Designing a minibinder against photosystem II extrinsic protein V

A protein surface rich in amides and charged groups is already well served by water, so a binder must replace the hydrogen bonds it displaces. This site on photosystem II extrinsic protein V from Limnospira maxima poses that problem. Its helices and loops present glutamine, asparagine, lysine and arginine, interspersed with alanines and a few larger nonpolar side chains.

Target sequence: LTEELRTFPINAQGDTAVLSLKEIKKGQQVFNAACAQCHALGVTRTNPDVNLSPEALALATPPRDNIAALVDYIKNPTTYDGFVEISELHPSLKSSDIFPKMRNISEDDLYNVAGYILLQPKVRGEQWG

Starting binder, a helical protein of 92 residues: MTLIEQLEAIVDKIQDVLMALIDLNDDEPEPDETFERLNDEFDKVFNKMVLAIAANPGDEAKLRGLLEKHRAILAESEAHLKKRRAEKAARQ

This is the structural model for those sequences.
Amino acid sequence: LTEELRTFPINAQGDTAVLSLKEIKKGQQVFNAACAQCHALGVTRTNPDVNLSPEALALATPPRDNIAALVDYIKNPTTYDGFVEISELHPSLKSSDIFPKMRNISEDDLYNVAGYILLQPKVRGEQWG
Amino acid sequence: MTLIEQLEAIVDKIQDVLMALIDLNDDEPEPDETFERLNDEFDKVFNKMVLAIAANPGDEAKLRGLLEKHRAILAESEAHLKKRRAEKAARQ
């Protein structure tokens, strides 16, 4: 994995960050533990019309195609159009009583899993999403 | 415990061991090639498990096969963690 492949937008303003190989590995473990039951290979098993492809993330409201936006989503999940908070229906930090895999998820874990999600289309192509 | 519950439990154990290896290797300059292989093997077997459950959660023969593959990965990962801890302790 080159530095270029591990470079991601961190916000909507065009700033970027490079995640280390360690950060990507930690993101993978967090994704497998907390996300993959519904999102393995970037699909959304409970709602197949909305997935984790770059296009689907970009068309969300607000767009979720950067690290900060993905971190915000996991903290405050909403419907795709952004109008309704859904923490009782989607794993989040504030719904860990319903979703126990979210217990002990740190801020660093959120950063790392967001990078892992953004990496996958770069390495898997259309097999992601 | 159901087969699915056993699979979920062993996946949790494997992830704990792999995370411990990630943390143990944090200050090491050399790649841990055994960890990389085990992590790749786990990723493949884990994705096969997710897909198998989605296709037929009642396919006991397939799920038992996947459980055995996870058991092998866990045993190797635990052995590797023990070995790596001993190697680092010997260098201290």
């Amino acid at each position: 994995l080159t530095e270029e492949l591990r470079t991601f937008p961190i916000n909507a303003q065009g700033d970027t960050a490079v995640l280390s190989l360690k950060e990507i590995k930690k993101g993978q473990q967090v994704f497998n533990a907390a996300c993959a039951q519904c999102h393995a290979l970037g699909v959304t098993r409970t709602n197949p019309d909305v997935n984790l492809s770059p296009e689907a993330l970009a068309l969300a409201t607000p767009p979720r195609d950067n690290i900060a936006a993905l971190v915000d989503y996991i903290k405050n999940p909403t419907t795709y159009d952004g109008f309704v908070e859904i923490s009782e229906l989607h794993p989040s930090l504030k719904s860990s009583d319903i979703f126990p895999k979210m217990r002990n998820i740190s801020e660093d874990d959120l950063y790392n899993v967001a990078g892992y999600i953004l990496l996958q289309p770069k390495v898997r192509g259309e097999q992601w999403g | 415990m159901t087969l699915i519950e056993q699979l979920e439990a062993i996946v949790d154990k494997i992830q704990d061991v792999l995370m411990a290896l990630i943390d143990l290797n944090d200050d090491e300059p050399e790649p841990d090639e055994t960890f990389e292989r085990l992590n790749d093997e786990f990723d493949k077997v884990f994705n096969k498990m997710v897909l198998a459950i989605a296709a037929n959660p009642g396919d006991e023969a397939k799920l038992r096969g996947l459980l055995e593959k996870h058991r092998a990965i866990l045993a190797e990962s635990e052995a590797h963690l023990k070995k790596r801890r001993a190697e680092k302790a010997a260098r201290q």

All structures and changes in binding described here come from computation rather than experiment. Each round mutates the template, the best design so far, and is judged against it. Target residues are always identified as such; all other residues belong to the binder.

Round 1 combines Q15N, N39H and D43N, and is predicted to be harmful. In the template, Q15 on helix 1 hydrogen-bonds to the backbone of target A33. On helix 2, N39 bonds to target Q28 and Q29, and D43 forms a salt bridge with target R124. The variant cannot be placed reliably, perhaps because it disturbs these polar links together.

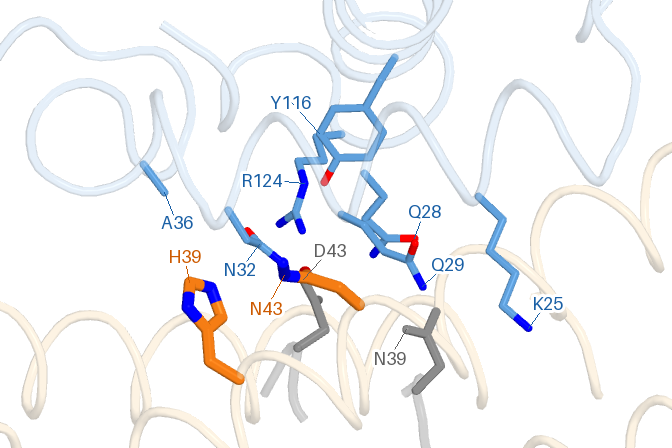
D43N and N39H near target Q28, Q29 and R124, with old side chains gray, new ones orange and target residues blue. Dashes in these pictures mark polar contacts in a single prediction; the description keeps to bonds found in a majority of the models.

In round 2, F42N is expected to enhance affinity. The phenylalanine on helix 2 only grazes target Q29 and N32, and the asparagine makes no lasting contact, so the contacts do not explain the gain. The template takes on N42.

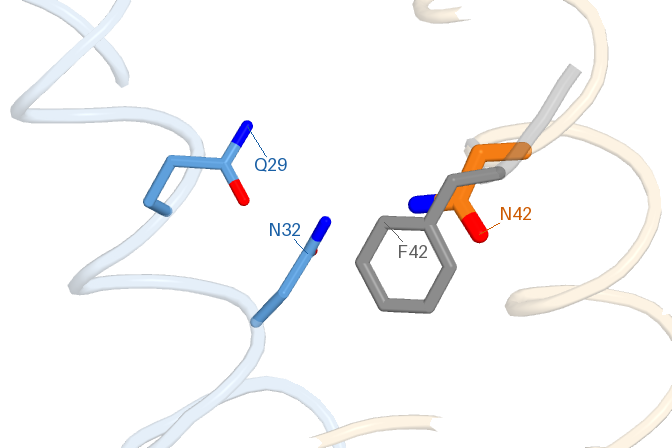
F42N beside target Q29 and N32.

With Q15W, D26E and V50F, the round 3 variant is predicted to bind far more weakly. Beforehand, Q15 lightly touches target Q29, N32 and A33, D26 pairs with target K22, and V50 rests against target Q37 and A40. No dependable arrangement emerges afterward, possibly because the added rings are too bulky.

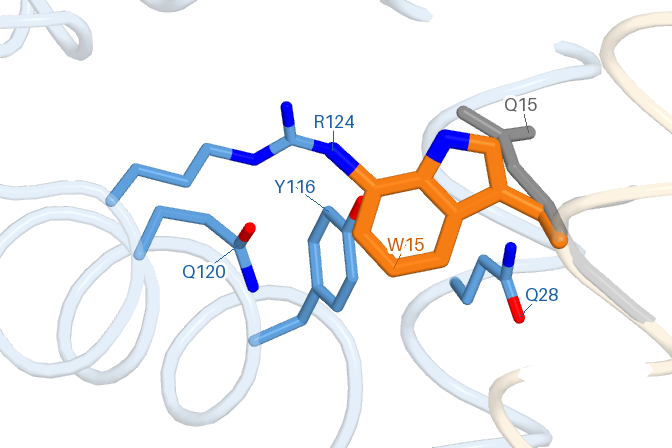
Q15W with target Q28, Y116, Q120 and R124, the old binder superimposed on the new pose.

Round 4 introduces E8Y, D23K and D43E, which together are predicted to be very helpful. On helix 1, Y8 lies against target Q37 and R45, where E8 had no stable partner. Position 23 trades a salt bridge with target K26 for one with target D109, and bonds to the backbone of target N104. E43 keeps the aspartate's links to target Q28 and R124 while also reaching target N32.

The binder shifts, bringing D12 and Q15 into hydrogen bonds with target Q37 and taking M19 off target K26 and Q29. A richer polar network may explain the gain, though no single mutation can be credited. All three enter the template.

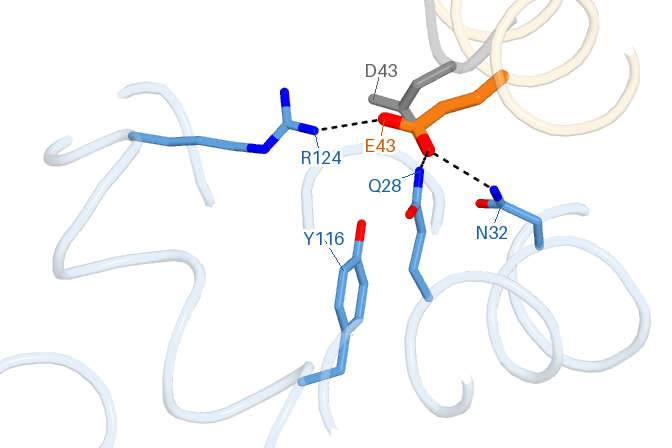
D43E among target Q28, N32, Y116 and R124.

Y8W, D12H and N47Q, in round 5, are expected to reduce affinity sharply. They alter the ring that meets target Q37 and R45, the acid paired with target K101, and the amide resting on target L41. The variant's placement is uncertain, so the lost charge is only a possible cause.

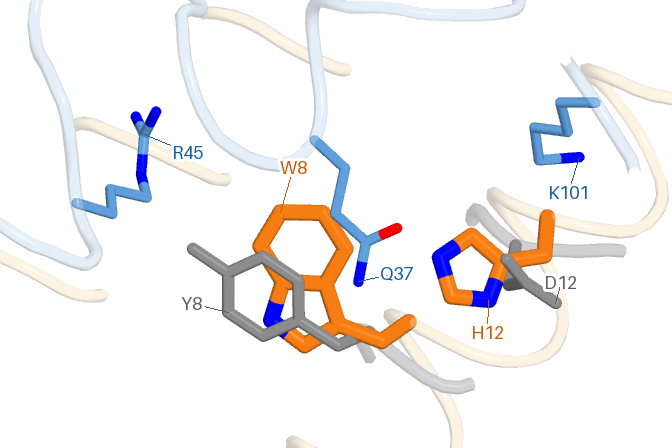
D12H and Y8W near target Q37, R45 and K101.

Round 6 tries D16Y, N39L and L51F, and predicted binding is much weaker. Y16 rests on target P100 in place of a salt bridge to target K101. L39 packs against the target but cannot keep the side-chain hydrogen bond to target N32, and F51 loses the leucine's contact with target L41. D12 also loses its partners. The new packing seems a poor exchange for these interactions.

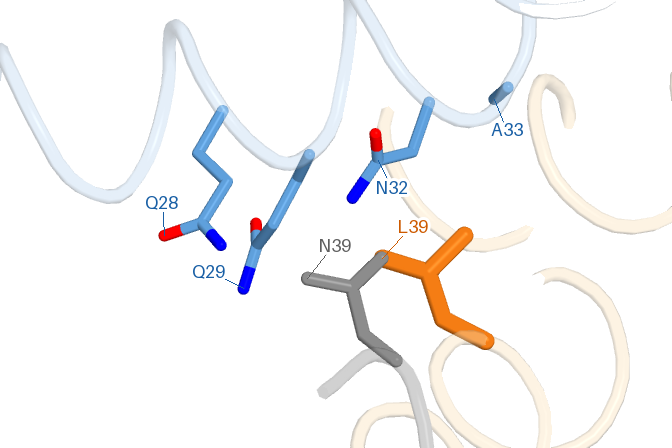
N39L beside target Q28, Q29, N32 and A33.

In round 7, V11S, D16T and N42F are predicted to be helpful. S11 hydrogen-bonds to target Q37, where valine had no steady contact. T16 gives up the salt bridge to target K101, the restored F42 lies against target N32, and M19 gains contact with target A34. Phenylalanine may suit position 42 better since the binder shifted, or its companions may outweigh a cost. All three are carried forward.

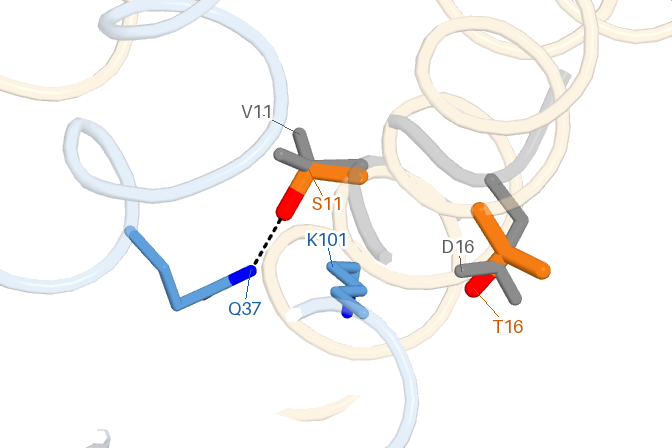
D16T and V11S with target Q37 and K101.

Round 8 makes S11N, N39S and L51F, a set predicted to be very harmful. N11 loses the hydrogen bond to target Q37, and S39 loses those to target Q29 and N32, while F51 still meets target L41. Serine may be too short to do the work of asparagine at position 39.

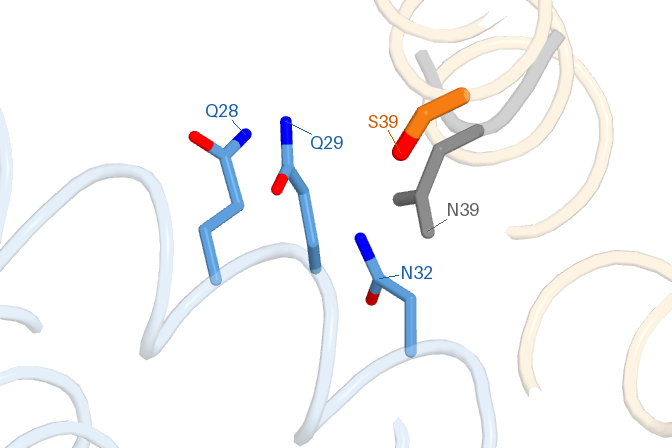
N39S near target Q28, Q29 and N32.

The mutations of round 9, S11T, T16D and F46H, are predicted to be harmless. Threonine preserves the bond to target Q37, and D16 regains the salt bridge to target K101. H46 touches only target A36, whereas F46 also covers target Q37 and A40. Gains and losses may cancel, and the template stands.

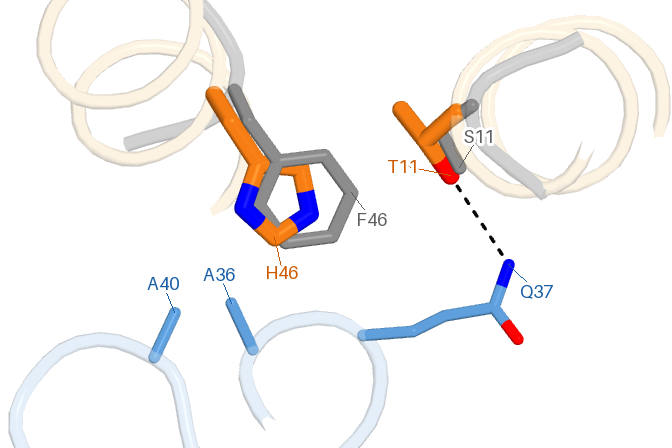
F46H and S11T beside target A36, Q37 and A40.

S11N, L18D and F46W leave expected affinity about the same in round 10. W46 covers the same patch as phenylalanine, and position 18 only brushes target A33 with either side chain. N11 again gives up the bond to target Q37, suggesting that this loss alone does not account for round 8.

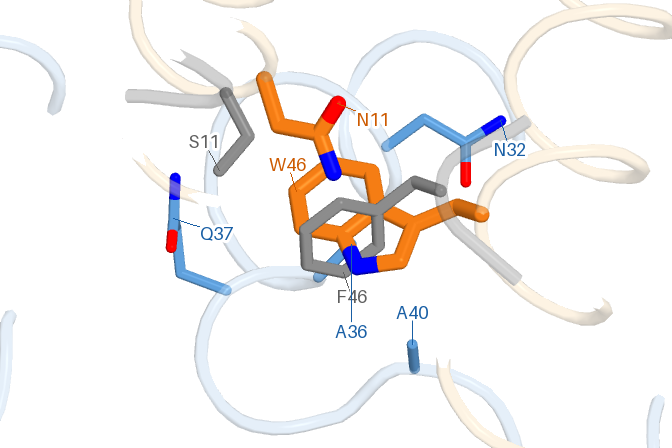
F46W and S11N with target N32, A36, Q37 and A40.

Round 11 brings Y8N, D12E and E43D, with little predicted effect. N8 hydrogen-bonds to target R45 instead of packing against it, while E12 and D43 lose the salt bridges to target K101 and R124, respectively. New bridges, from D26 to target K26 and from E36 to target K25, may compensate.

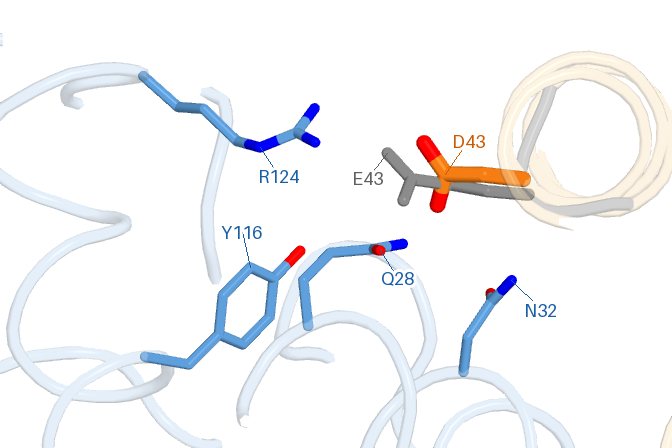
E43D near target Q28, N32, Y116 and R124.

In round 12, the S11T, I22S and L51R variant is predicted to bind about as tightly as the template. Position 22 exchanges packing against target Q29 and V30 for hydrogen bonds to target K26 and Q29, apparently an even trade. T11 retains the bond to target Q37, and R51 still rests on target L41, plausibly through its hydrocarbon stem.

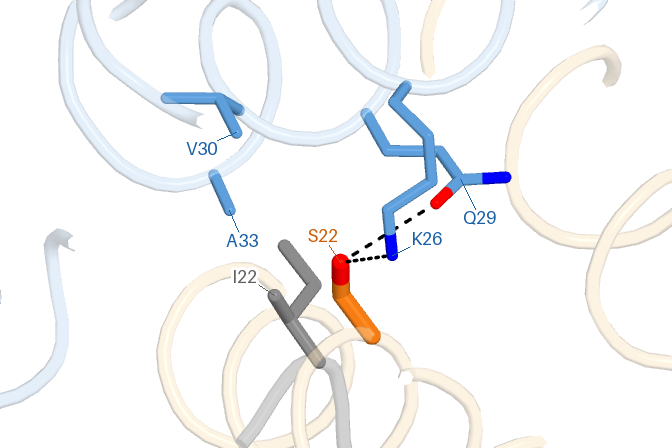
I22S among target K26, Q29, V30 and A33.

Round 13 applies E36T, E43D and N47Y, and is expected to reduce affinity greatly. In the template, E36 scarcely reaches target Q29, E43 links target Q28, N32 and R124, and N47 sits against target L41. The variant has no trustworthy pose, but a shorter acid and a bulky ring one turn apart could unsettle helix 2.

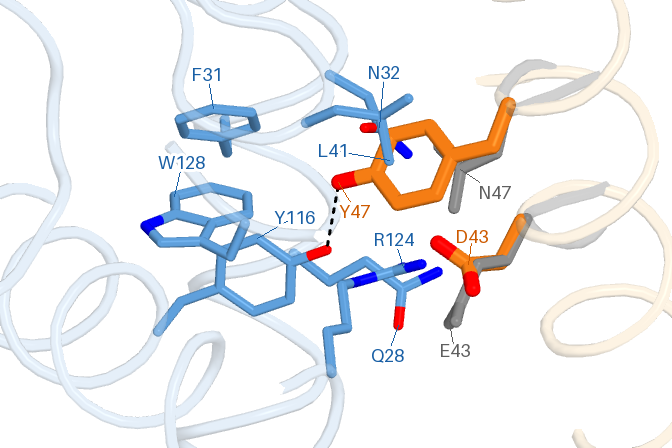
E43D and N47Y with target Q28, N32, L41 and R124, the old binder overlaid on the new pose.

For Q15N, M19Y and K23Y in round 14, the prediction is much weaker binding. Q15 normally bonds to target Q37 and the backbone of target N32, and K23 to target N104. M19 nestles among target A33, A34, K101, N104 and I105. A rigid ring may fit poorly where methionine can bend, although the new complex is too uncertain to show this.

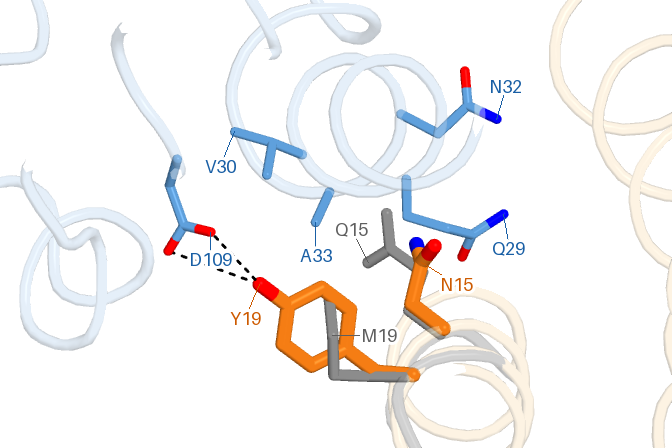
M19Y and Q15N with target Q29, N32 and A33, the old binder superimposed on the new pose.

Round 15 tests E43D alone, and it is predicted to be harmful. Aspartate keeps the hydrogen bond to target Q28 but loses the one to target N32, along with the salt bridge to target R124. The charge is unchanged, so reach is the likely issue. D43 reached that arginine before the binder shifted, and its cost may have been offset in round 11.

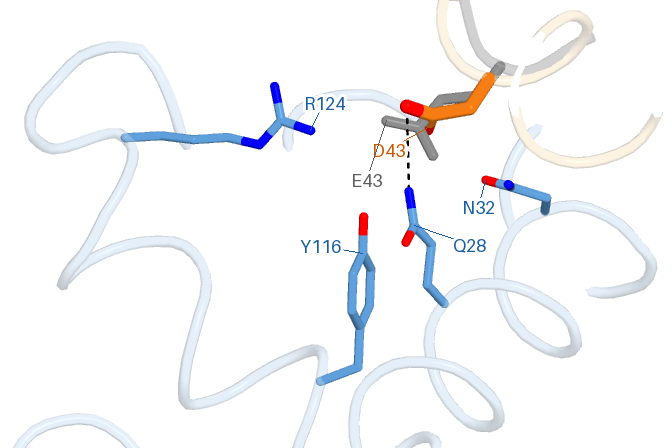
E43D beside target Q28, N32, Y116 and R124.

L18F, E36D and F46H are predicted to be harmless in round 16. Position 18 stays marginal, while D36 turns a faint contact with target Q29 into a hydrogen bond. H46 covers less than phenylalanine but bonds to the backbone of target A36. These additions may balance the bonds to target Q37 that S11 and Q15 lose.

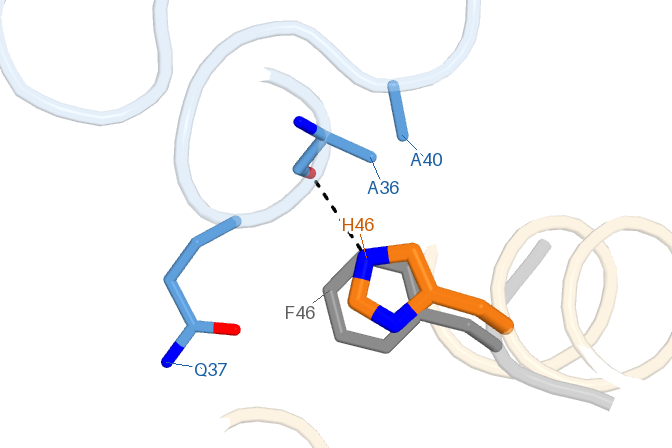
F46H near target A36, Q37 and A40.

Round 17 combines Q15N, E43S and L51M, and predicted affinity falls steeply. The binder adopts a different pose: N15 lies against target A36 and Q37, S43 meets target R45 instead of the glutamate's partners, and M51 leaves target L41. The longer polar side chains at 15 and 43 may help hold the helices in register.

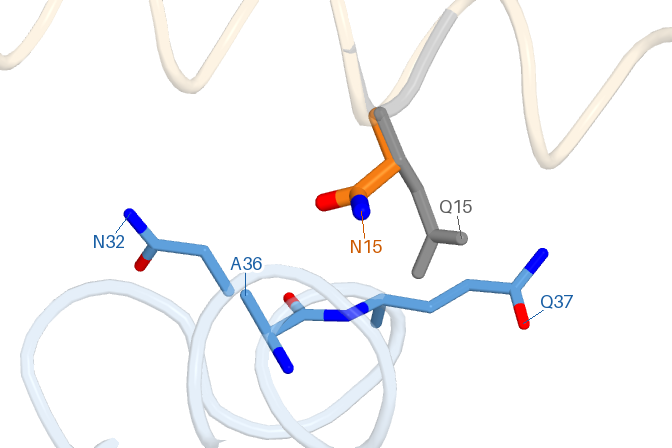
Q15N with target N32, A36 and Q37, the old binder overlaid on the new pose.

In round 18, F46L, G65E and H80F make no clear difference to predicted binding. Leucine keeps the packing against target A36 and A40, though not target Q37, so a ring appears optional. Positions 65 and 80, on helix 3, have no stable target contact before or after.

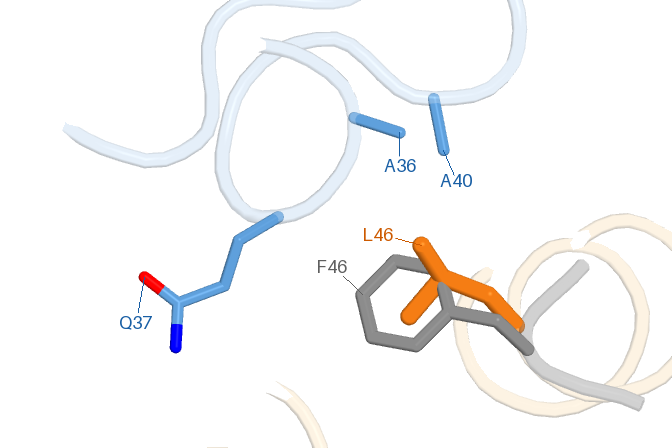
F46L beside target A36, Q37 and A40.

Y8T, alone in round 19, is predicted to be harmless. Threonine gives up the tyrosine's packing against target R45 and only skims target Q37, while V50 picks up contact with that arginine. The tyrosine therefore seems dispensable here.

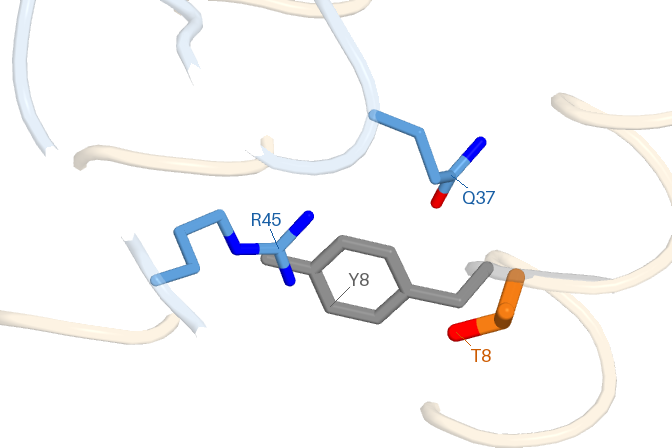
Y8T near target Q37 and R45.

The best design overall is the template from round 7. It carries E8Y, V11S, D16T, D23K and D43E, has a confidently modelled interface, and is predicted to bind far more tightly than the start.

Its sequence: MTLIEQLYAISDKIQTVLMALIKLNDDEPEPDETFERLNDEFEKVFNKMVLAIAANPGDEAKLRGLLEKHRAILAESEAHLKKRRAEKAARQ

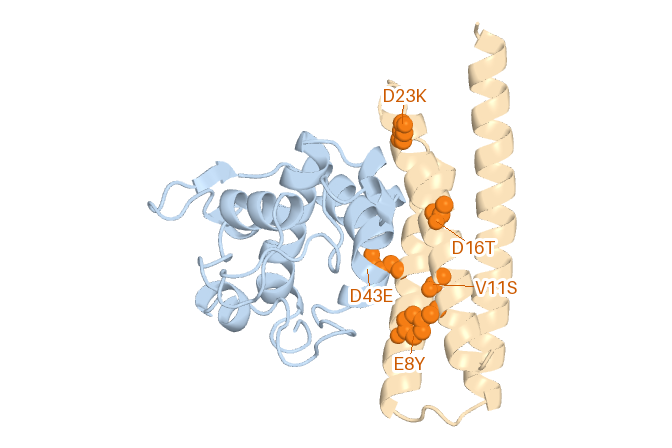
The whole final complex, with the target pale blue, the binder pale orange and side chains that differ from the start as orange spheres.

The predictions favor a binder whose first two helices meet the target's amides and charges with polar side chains of suitable length. On helix 2, the clearest preference is glutamate at 43, spanning target Q28, N32 and R124, alongside asparagine at 39 for target Q29 and N32. On helix 1, they favor glutamine at 15 for target N32 and Q37, aspartate at 12 for target K101, flexible nonpolar methionine at 19, and lysine at 23 near target N104. A small hydroxyl side chain at 11 suits target Q37 but appears replaceable. Apart from position 43, these preferences are inferred from grouped mutations.

Packing is supplied by F42 against target N32, F46 over target A36 and A40, and N47 and L51 against target L41. Positions 8, 18, 22 and 46 accept some variety. The predictions argue against shortening 15, 39 or 43, removing the acid at 12, or placing aromatic rings at 15, 19, 47, 50 or 51, although each such ring appears only alongside other mutations.